The target is the addiction module toxin RelE, the toxic half of a bacterial toxin–antitoxin pair. The site centres on a lysine-rich pair of helices near its N terminus, together with the strand leading into them. The binder is a 125-residue nanobody. Every structure and outcome here comes from prediction, and none has been measured.

Target sequence: MIEYSDNFLKEAKKLSKKYKLLKTDLKQAVNEILDNQDLGVYLGCDLYKKRVKNSSIPTGKSGGFRIIIYKQVEEKIILISIYSKNDKESLTDEELSELVNLHFNK

Starting nanobody: EVQLVESGGGVVQPGRSLRLSCAASGFTFRYSTMHWVRQAPGKGLEWIGNIDLVRDSNYNPSLKSLVTISRDDSTNTLYLQMNSLRAEDTAIYYCARSEGFIPPEGPDFNDLVSWGKGTLVTVSS

Here is the predicted structure of the unmutated complex.
């Protein structure tokens, strides 16, 4: 099953104010994760970065959203962060570690 | 298995207040967006509102001033507070769970993957 972290939900709500088709884009991304096991690019430390189409703008997946996914073997899949490539290029290792720790230590 | 059990329904006089509860089990309540839905006799389903895992609430605009949704993650319990009840508030009140991201505008009913059996509220003099 897929769980949403508090940070992911806060970021998704913020993006949904700007991008009205975000719900549809997230539903497609979750289907790809669950049905095709498509987690995107492995970042190490059980983290993945998945590119997600932003249907609210004309750009393709390369200009869309990025979702950070945490998955240990045989464990739940946790969505840790979502951002638009227009707002930031990537997260640092320190930022990724902090977000994971916040989820498990709250 | 997922269980949602509503309670607190009954007969209440117009103008009074009523608090409904929903006991949840069989899933991780803390990470779920929880909803209240009602169905008046002979009518379709009406979404009342929800509360998400960060305790932000969203409401049907037509009901926003009359209802408050809260949650207690330590007891896995969802609440609906209803004020100034009217005869038209007579309905079966359902607790429901969604999966996926729910925008502030609310869910489609297809997003509601688990439902309680409901509790009847009758507003009558």
């Amino acid at each position: 099953m897929i769980e949403y972290s508090d940070n992911f939900l806060k970021e998704a709500k913020k993006l949904s104010k700007k991008y009205k088709l975000l719900k549809t884009d997230l539903k497609q991304a979750v289907n790809e994760i669950l049905d095709n096991q498509d987690l995107g690019v492995y970042l190490g430390c059980d983290l993945y970065k998945k590119r997600v189409k932003n249907s609210s703008i004309p750009t393709g997946k390369s200009g869309g959203f990025r979702i950070i996914i945490y998955k240990q073997v045989e464990e739940k899949i946790i969505l840790i962060s979502i951002y638009s490539k227009n707002d930031k290029e990537s997260l640092t290792d320190e930022e990724l570690s902090e977000l994971v720790n916040l989820h498990f230590n709250k | 298995e997922v269980q949602l059990v509503e309670s607190g329904g009954g007969v209440v006089q117009p103008g009074r207040s009523l608090r409904l509860s929903c006991a949840a089990s069989g899933f991780t309540f803390r990470y779920s967006t929880m909803h209240w839905v009602r169905q008046a006799p002979g009518k379709g389903l009406e979404w009342i509102g929800n509360i998400d895992l960060v305790r932000d609430s969203n409401y049907n605009p037509s009901l926003k001033s009359l209802v408050t949704i809260s949650r207690d993650d330590s007891t896995n319990t969802l609440y609906l507070q209803m004020n100034s009840l009217r005869a038209e508030d007579t309905a079966i009140y359902y607790c429901a769970r969604s999966e996926g991201f729910i925008p502030p505008e609310g869910p489609d009913f297809n997003d509601l993957v688990s439902w309680g059996k409901g509790t009847l509220v009758t507003v009558s003099s």

Numbering runs sequentially along each chain and follows no antibody scheme. At the outset, the nanobody's CDR1 pairs Arg30 with target Asp6 and lays Tyr31 against Glu3 and His103. In CDR2, Asp52, Leu53 and Val54 gather around target Leu9, while Asp52 and Asp56 form salt bridges to Lys13. CDR3 sets Phe101 between the two helices and meets target Lys23 with Pro103, Asp108 and Asp111. Each round edits the best design so far, called the parent.

## Round 1: V113I

V113I, at the end of CDR3, is predicted to bind far worse. Val113 has no lasting contact with the target, yet with isoleucine the nanobody can no longer be placed with confidence. The contacts do not explain this, though the extra methyl group may disturb the base of the loop.

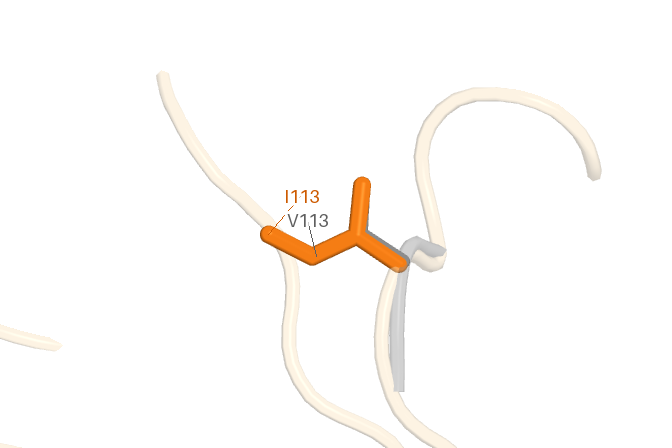
V113I overlaid on the parent's pose, with the old side chain gray and the new one orange; target residues, blue in these close-ups, are too distant to appear here. Here and below, any dashes link polar atoms that lie close in one sampled model; the text goes by what most predictions agree on, which may be fewer bonds.

## Round 2: D56N

With D56N in CDR2, predicted affinity is much lower. Asp56 forms a salt bridge with target Lys13, and the variant has no reliable binding pose. Asparagine keeps nearly the same shape while giving up the charge, which suggests that the charge is what matters here.

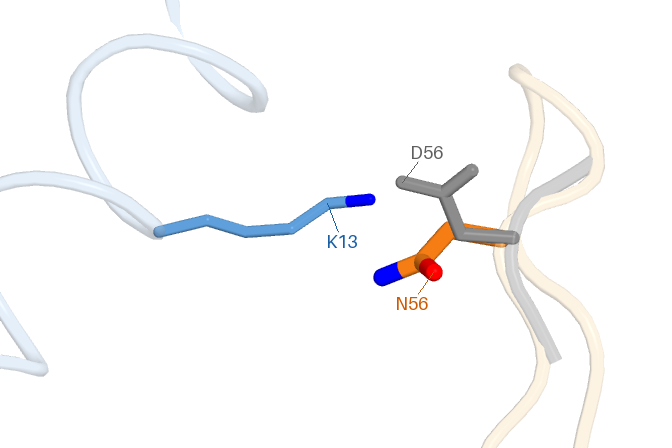
D56N beside target Lys13, with the variant laid onto the parent's pose.

## Round 3: N58Y

N58Y, also in CDR2, is predicted to bind better and becomes the parent. Asn58 makes no consistent contact, whereas the longer tyrosine lies against target Lys13 and hydrogen-bonds to it. Lysine suits such a partner, offering both a hydrocarbon stem and a polar tip. In CDR3, Glu105 also gains a salt bridge to target Lys20, which may contribute.

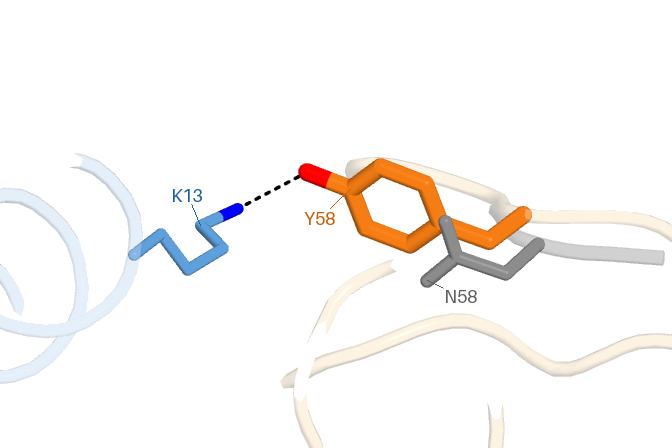
N58Y and target Lys13.

## Round 4: Y31K and D108W

Combining Y31K in CDR1 with D108W in CDR3 lowers predicted affinity sharply, and no convincing complex emerges. The first edit replaces the ring resting on target Glu3 and His103 with a positive charge, facing an already basic protein. The second removes a salt bridge to target Lys23. Either could be responsible.

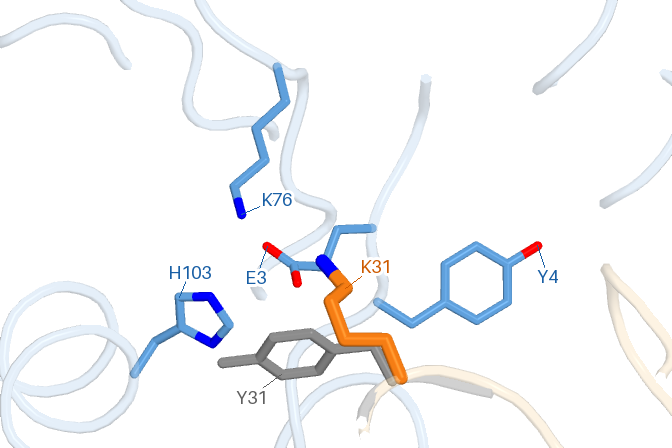
Y31K overlaid on the parent's pose, with target Glu3, Tyr4, Lys76 and His103.

## Round 5: E99G

The CDR3 edit E99G is predicted to bind much worse. Glu99 has no stable partner on the target in this parent, so no lost contact accounts for the variant's uncertain placement. Glycine may loosen the loop that presents the nanobody's Phe101.

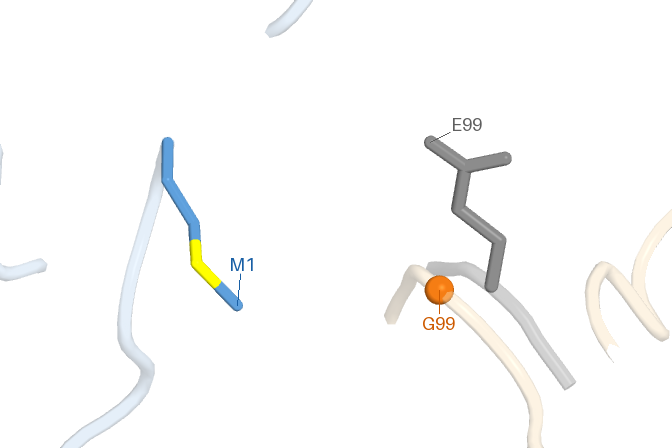
E99G near target Met1.

## Round 6: Y58W

Predicted affinity is far lower with Y58W in CDR2. Tyr58 both rests on target Lys13 and hydrogen-bonds to it, while the tryptophan variant finds no dependable pose. An aromatic ring alone is apparently not enough: the indole may be too broad, and it lacks the hydroxyl.

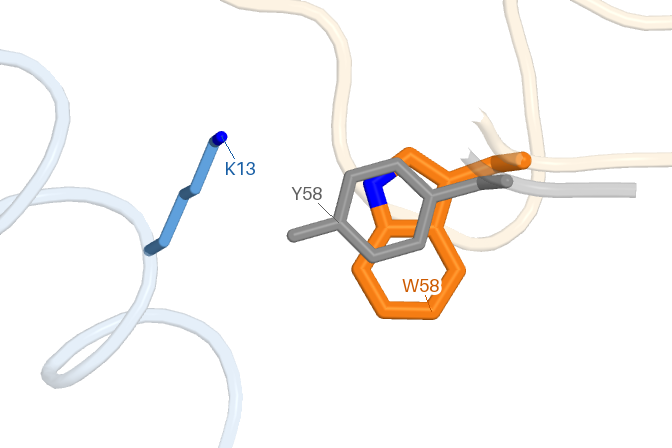
Y58W beside target Lys13.

## Round 7: D52Q and E105Y

D52Q in CDR2 and E105Y in CDR3 together are predicted to bind far worse. In the parent, Asp52 touches target Leu9 and pairs with Lys13, and Glu105 pairs with target Lys20. The variant cannot be placed reliably, plausibly because it loses two acids facing lysines, but their shares cannot be separated.

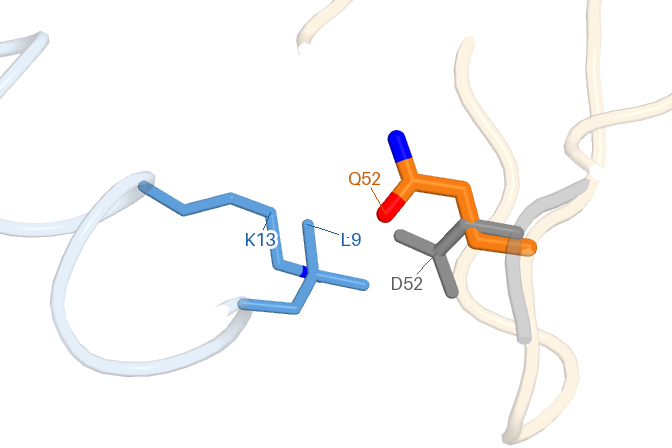
D52Q laid onto the parent's pose, with target Leu9 and Lys13.

## Round 8: R55K

R55K in CDR2 leaves predicted affinity essentially unchanged, and the parent is retained. Neither arginine nor lysine engages the target steadily. Swapping one long, positive side chain for another at such a position presumably alters little.

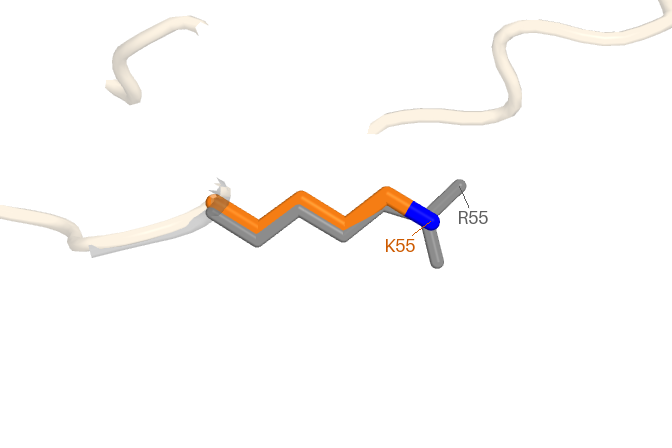
R55K, with no target residue near enough to be drawn.

## Round 9: Y31W and L53D

With Y31W in CDR1 and L53D in CDR2, the nanobody is predicted to bind much worse, and its pose becomes uncertain. Leu53 lies against target Asp6 and Leu9, so aspartate would put a negative charge beside another acid and a hydrophobic side chain. Tryptophan may also crowd the spot where Tyr31 meets target Glu3 and His103. Neither edit is tested alone.

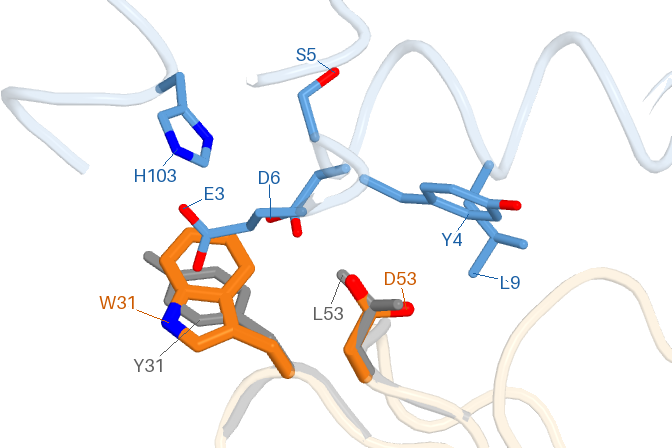
Y31W and L53D overlaid on the parent's pose, with target Glu3, Tyr4, Ser5, Asp6, Leu9 and His103.

## Round 10: Y31I

Y31I in CDR1 gives lower predicted affinity. Isoleucine fails to keep the tyrosine's contacts with target Glu3 and His103. The loss spreads, too: the nanobody's Arg30 and Leu53 both let go of target Asp6, and its Val54 leaves target Lys10. A short, branched side chain seems a poor substitute for a flat ring that may steady this whole edge of the interface.

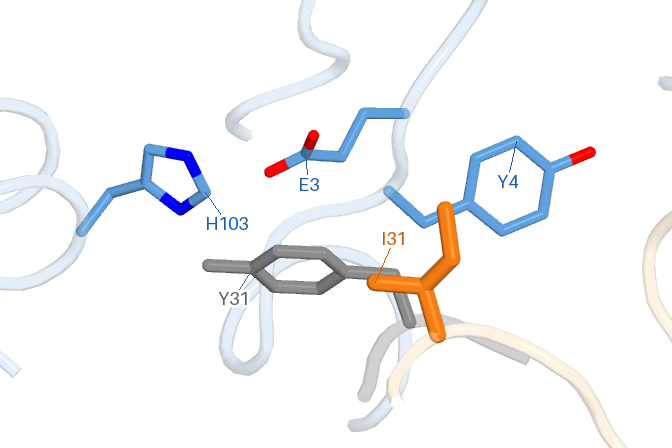
Y31I with target Glu3, Tyr4 and His103.

## Round 11: F101E and D111E

The CDR3 pair F101E and D111E is predicted to bind far worse, with no trustworthy pose. Phe101 nestles among target Leu9, Ala12, Lys13, Ser16, Lys23 and Leu26, a largely hydrocarbon surface where burying a carboxylate should be costly. That is the likelier cause on chemical grounds, although lengthening Asp111 could also upset its salt bridges to target Lys23 and Lys27.

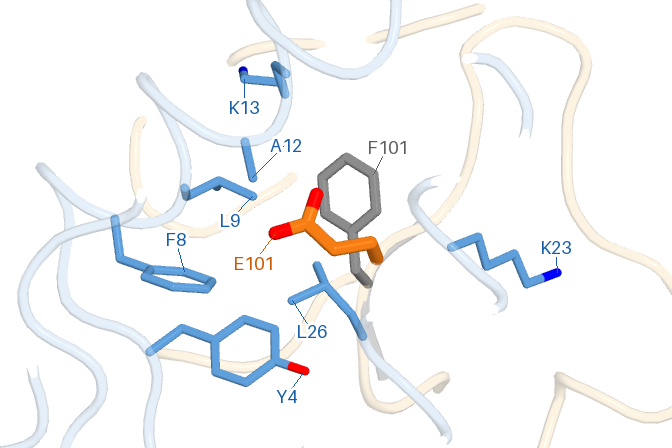
F101E laid onto the parent's pose, among target Tyr4, Phe8, Leu9, Ala12, Lys13, Lys23 and Leu26.

## Round 12: L53Q and V54I

The adjacent CDR2 edits L53Q and V54I raise predicted affinity, and both are carried forward. The nanobody shifts on the target. Where Leu53 sits against target Asp6 and Leu9, Gln53 only grazes Tyr4 and Leu9. Val54 covers target Asp6, Leu9 and Lys10, whereas Ile54 covers Leu9, Lys13 and Lys23 and adds a backbone hydrogen bond to Lys13.

Other nanobody residues change partners with the shift. Asp52 leaves target Leu9 and Lys13 and, along with Asp56, pairs with Lys23, while Tyr31 trades target His103 for Tyr4. The larger hydrophobic side chain at position 54 may favor this arrangement, but the gain belongs to the two edits jointly.

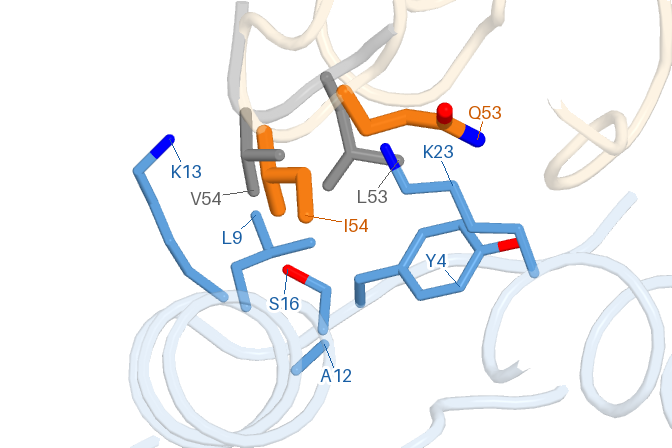
L53Q and V54I with target Tyr4, Leu9, Ala12, Lys13, Ser16 and Lys23, the old binder laid onto the new pose.

## Round 13: F27V and P103D

F27V in CDR1 with P103D in CDR3 makes predicted affinity much lower. Locally the aspartate looks attractive: Pro103 rests on target Thr24 and Lys27, and Asp103 touches and hydrogen-bonds to the first and forms a salt bridge with the second. However, Val27 loses the contact that Phe27 makes with target Met1. In CDR3, Glu99 gives up its hold on the target's Ile2 backbone and Leu34, and Ile102 comes away from target Lys27.

Proline may have been bracing the loop, or the missing phenyl ring may matter more. In either case, the new polar contacts do not make up for what is lost.

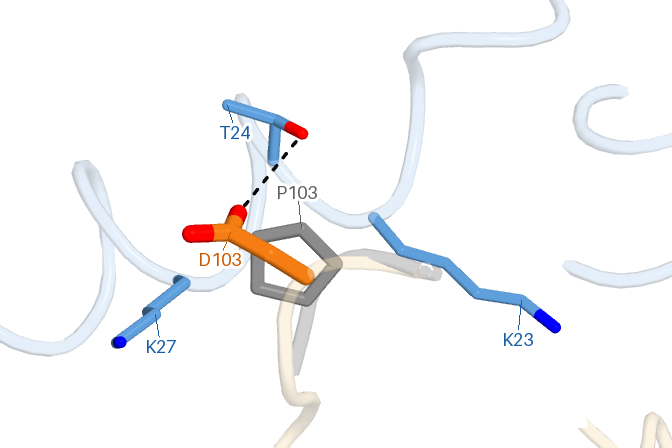
P103D with target Lys23, Thr24 and Lys27.

## Round 14: Y58N

Y58N restores the original CDR2 residue and is predicted to bind about as well as the parent, which keeps its tyrosine. In the shifted pose, Tyr58 leans on and hydrogen-bonds to target Lys23, which Asn58 merely brushes. The nanobody's Ile54 picks up a contact with target Ala12, perhaps compensating. The advantage of tyrosine in round 3 therefore seems to depend on the pose and the neighbouring residues.

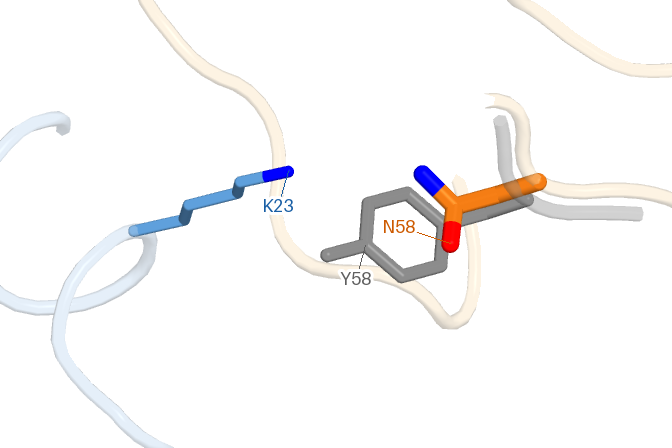
Y58N beside target Lys23.

## Round 15: Y31F

With Y31F in CDR1, the nanobody is predicted to bind better, and this variant becomes the parent. The pose moves again. Tyr31 lies on target Glu3 and Tyr4, whereas Phe31 lies on Glu3 and His103. In CDR2, Asp52 returns from target Lys23 to Leu9 and Lys13, and Gln53 gains a hydrogen bond to the backbone of target Tyr4. Its neighbour Ile54 gives up target Lys23 and the backbone hydrogen bond to Lys13.

Unlike isoleucine, phenylalanine keeps the ring and drops only the hydroxyl. Tyrosine reaches the same two target residues in the starting design, so the benefit may lie in how the edited CDR2 now settles.

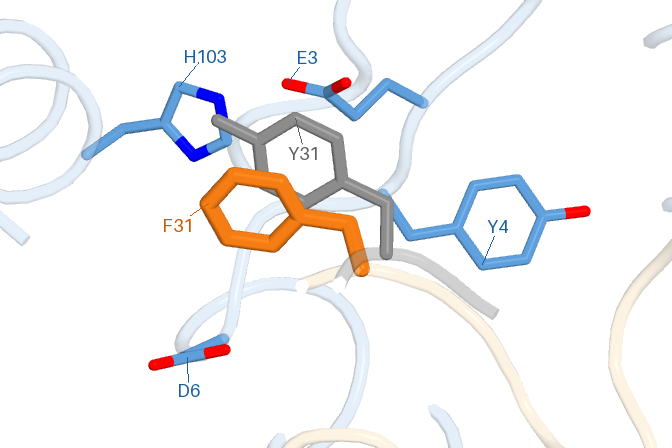
Y31F with target Glu3, Tyr4, Asp6 and His103, the old binder laid onto the new pose.

## Round 16: D111G

Predicted affinity falls steeply with D111G in CDR3. Asp111 bridges target Lys23 and Lys27, and glycine engages neither. The nanobody's Asp108 also loses its salt bridge to Lys23, and Phe101 its backbone hydrogen bond to target Tyr4. Lost charge and added flexibility probably both play a part.

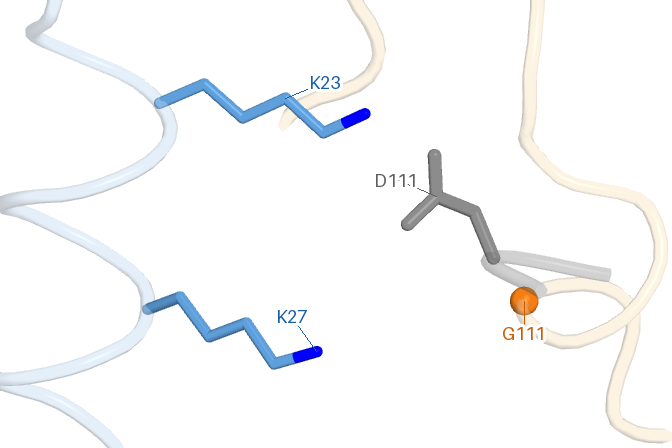
D111G with target Lys23 and Lys27.

## The final design

The best design is the one from round 15, carrying Y31F, L53Q, V54I and N58Y. It is predicted to bind far better than the starting nanobody, and its interface is modelled with confidence.

Final nanobody: EVQLVESGGGVVQPGRSLRLSCAASGFTFRFSTMHWVRQAPGKGLEWIGNIDQIRDSYYNPSLKSLVTISRDDSTNTLYLQMNSLRAEDTAIYYCARSEGFIPPEGPDFNDLVSWGKGTLVTVSS

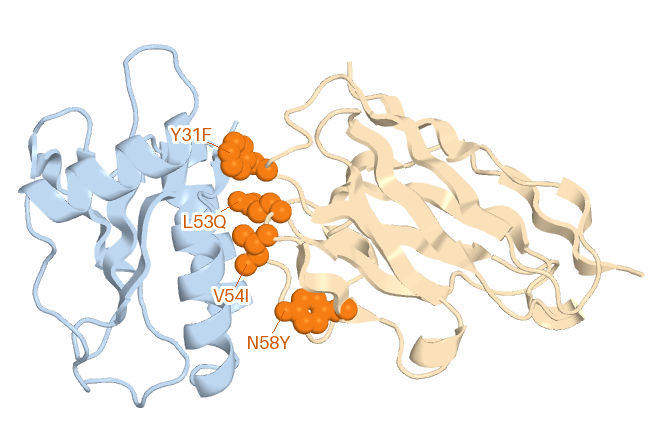
The final complex, with the target pale blue, the nanobody pale orange and the side chains that differ from the start as orange spheres.

## What this target wants

The predictions favor a hydrophobic centre bordered by acids. On the binder, Phe101 fills the space between the helices, and Ile54 covers target Leu9 and its neighbours Asp6, Lys10 and Lys13. Around them, Asp52 and Asp56 pair with target Lys13, Asp108 and Asp111 pair with Lys23, and Asp111 also reaches Lys27. Single edits support keeping the acids at positions 56 and 111; the case for positions 52, 101 and 108 rests on their contacts and on paired edits.

Toward the target's strand, the predictions favor a six-membered aromatic ring at binder position 31, with phenylalanine the best of those tried. Neutral Gln53, introduced together with Ile54, hydrogen-bonds to target Asp6 and the Tyr4 backbone. In CDR1, Arg30 pairs with the same Asp6, and Thr28 hydrogen-bonds to target Lys76. Tyrosine at binder position 58 appears useful when it reaches Lys13.

The predictions argue against neutralizing the acids that face lysines, and against tryptophan at 58, isoleucine at 31 or glycine at 99 or 111. Less directly, they disfavor charges at 31, 53 and 101. CDR3 deserves caution even where it makes no steady contact, since an edit as mild as V113I greatly lowers predicted affinity.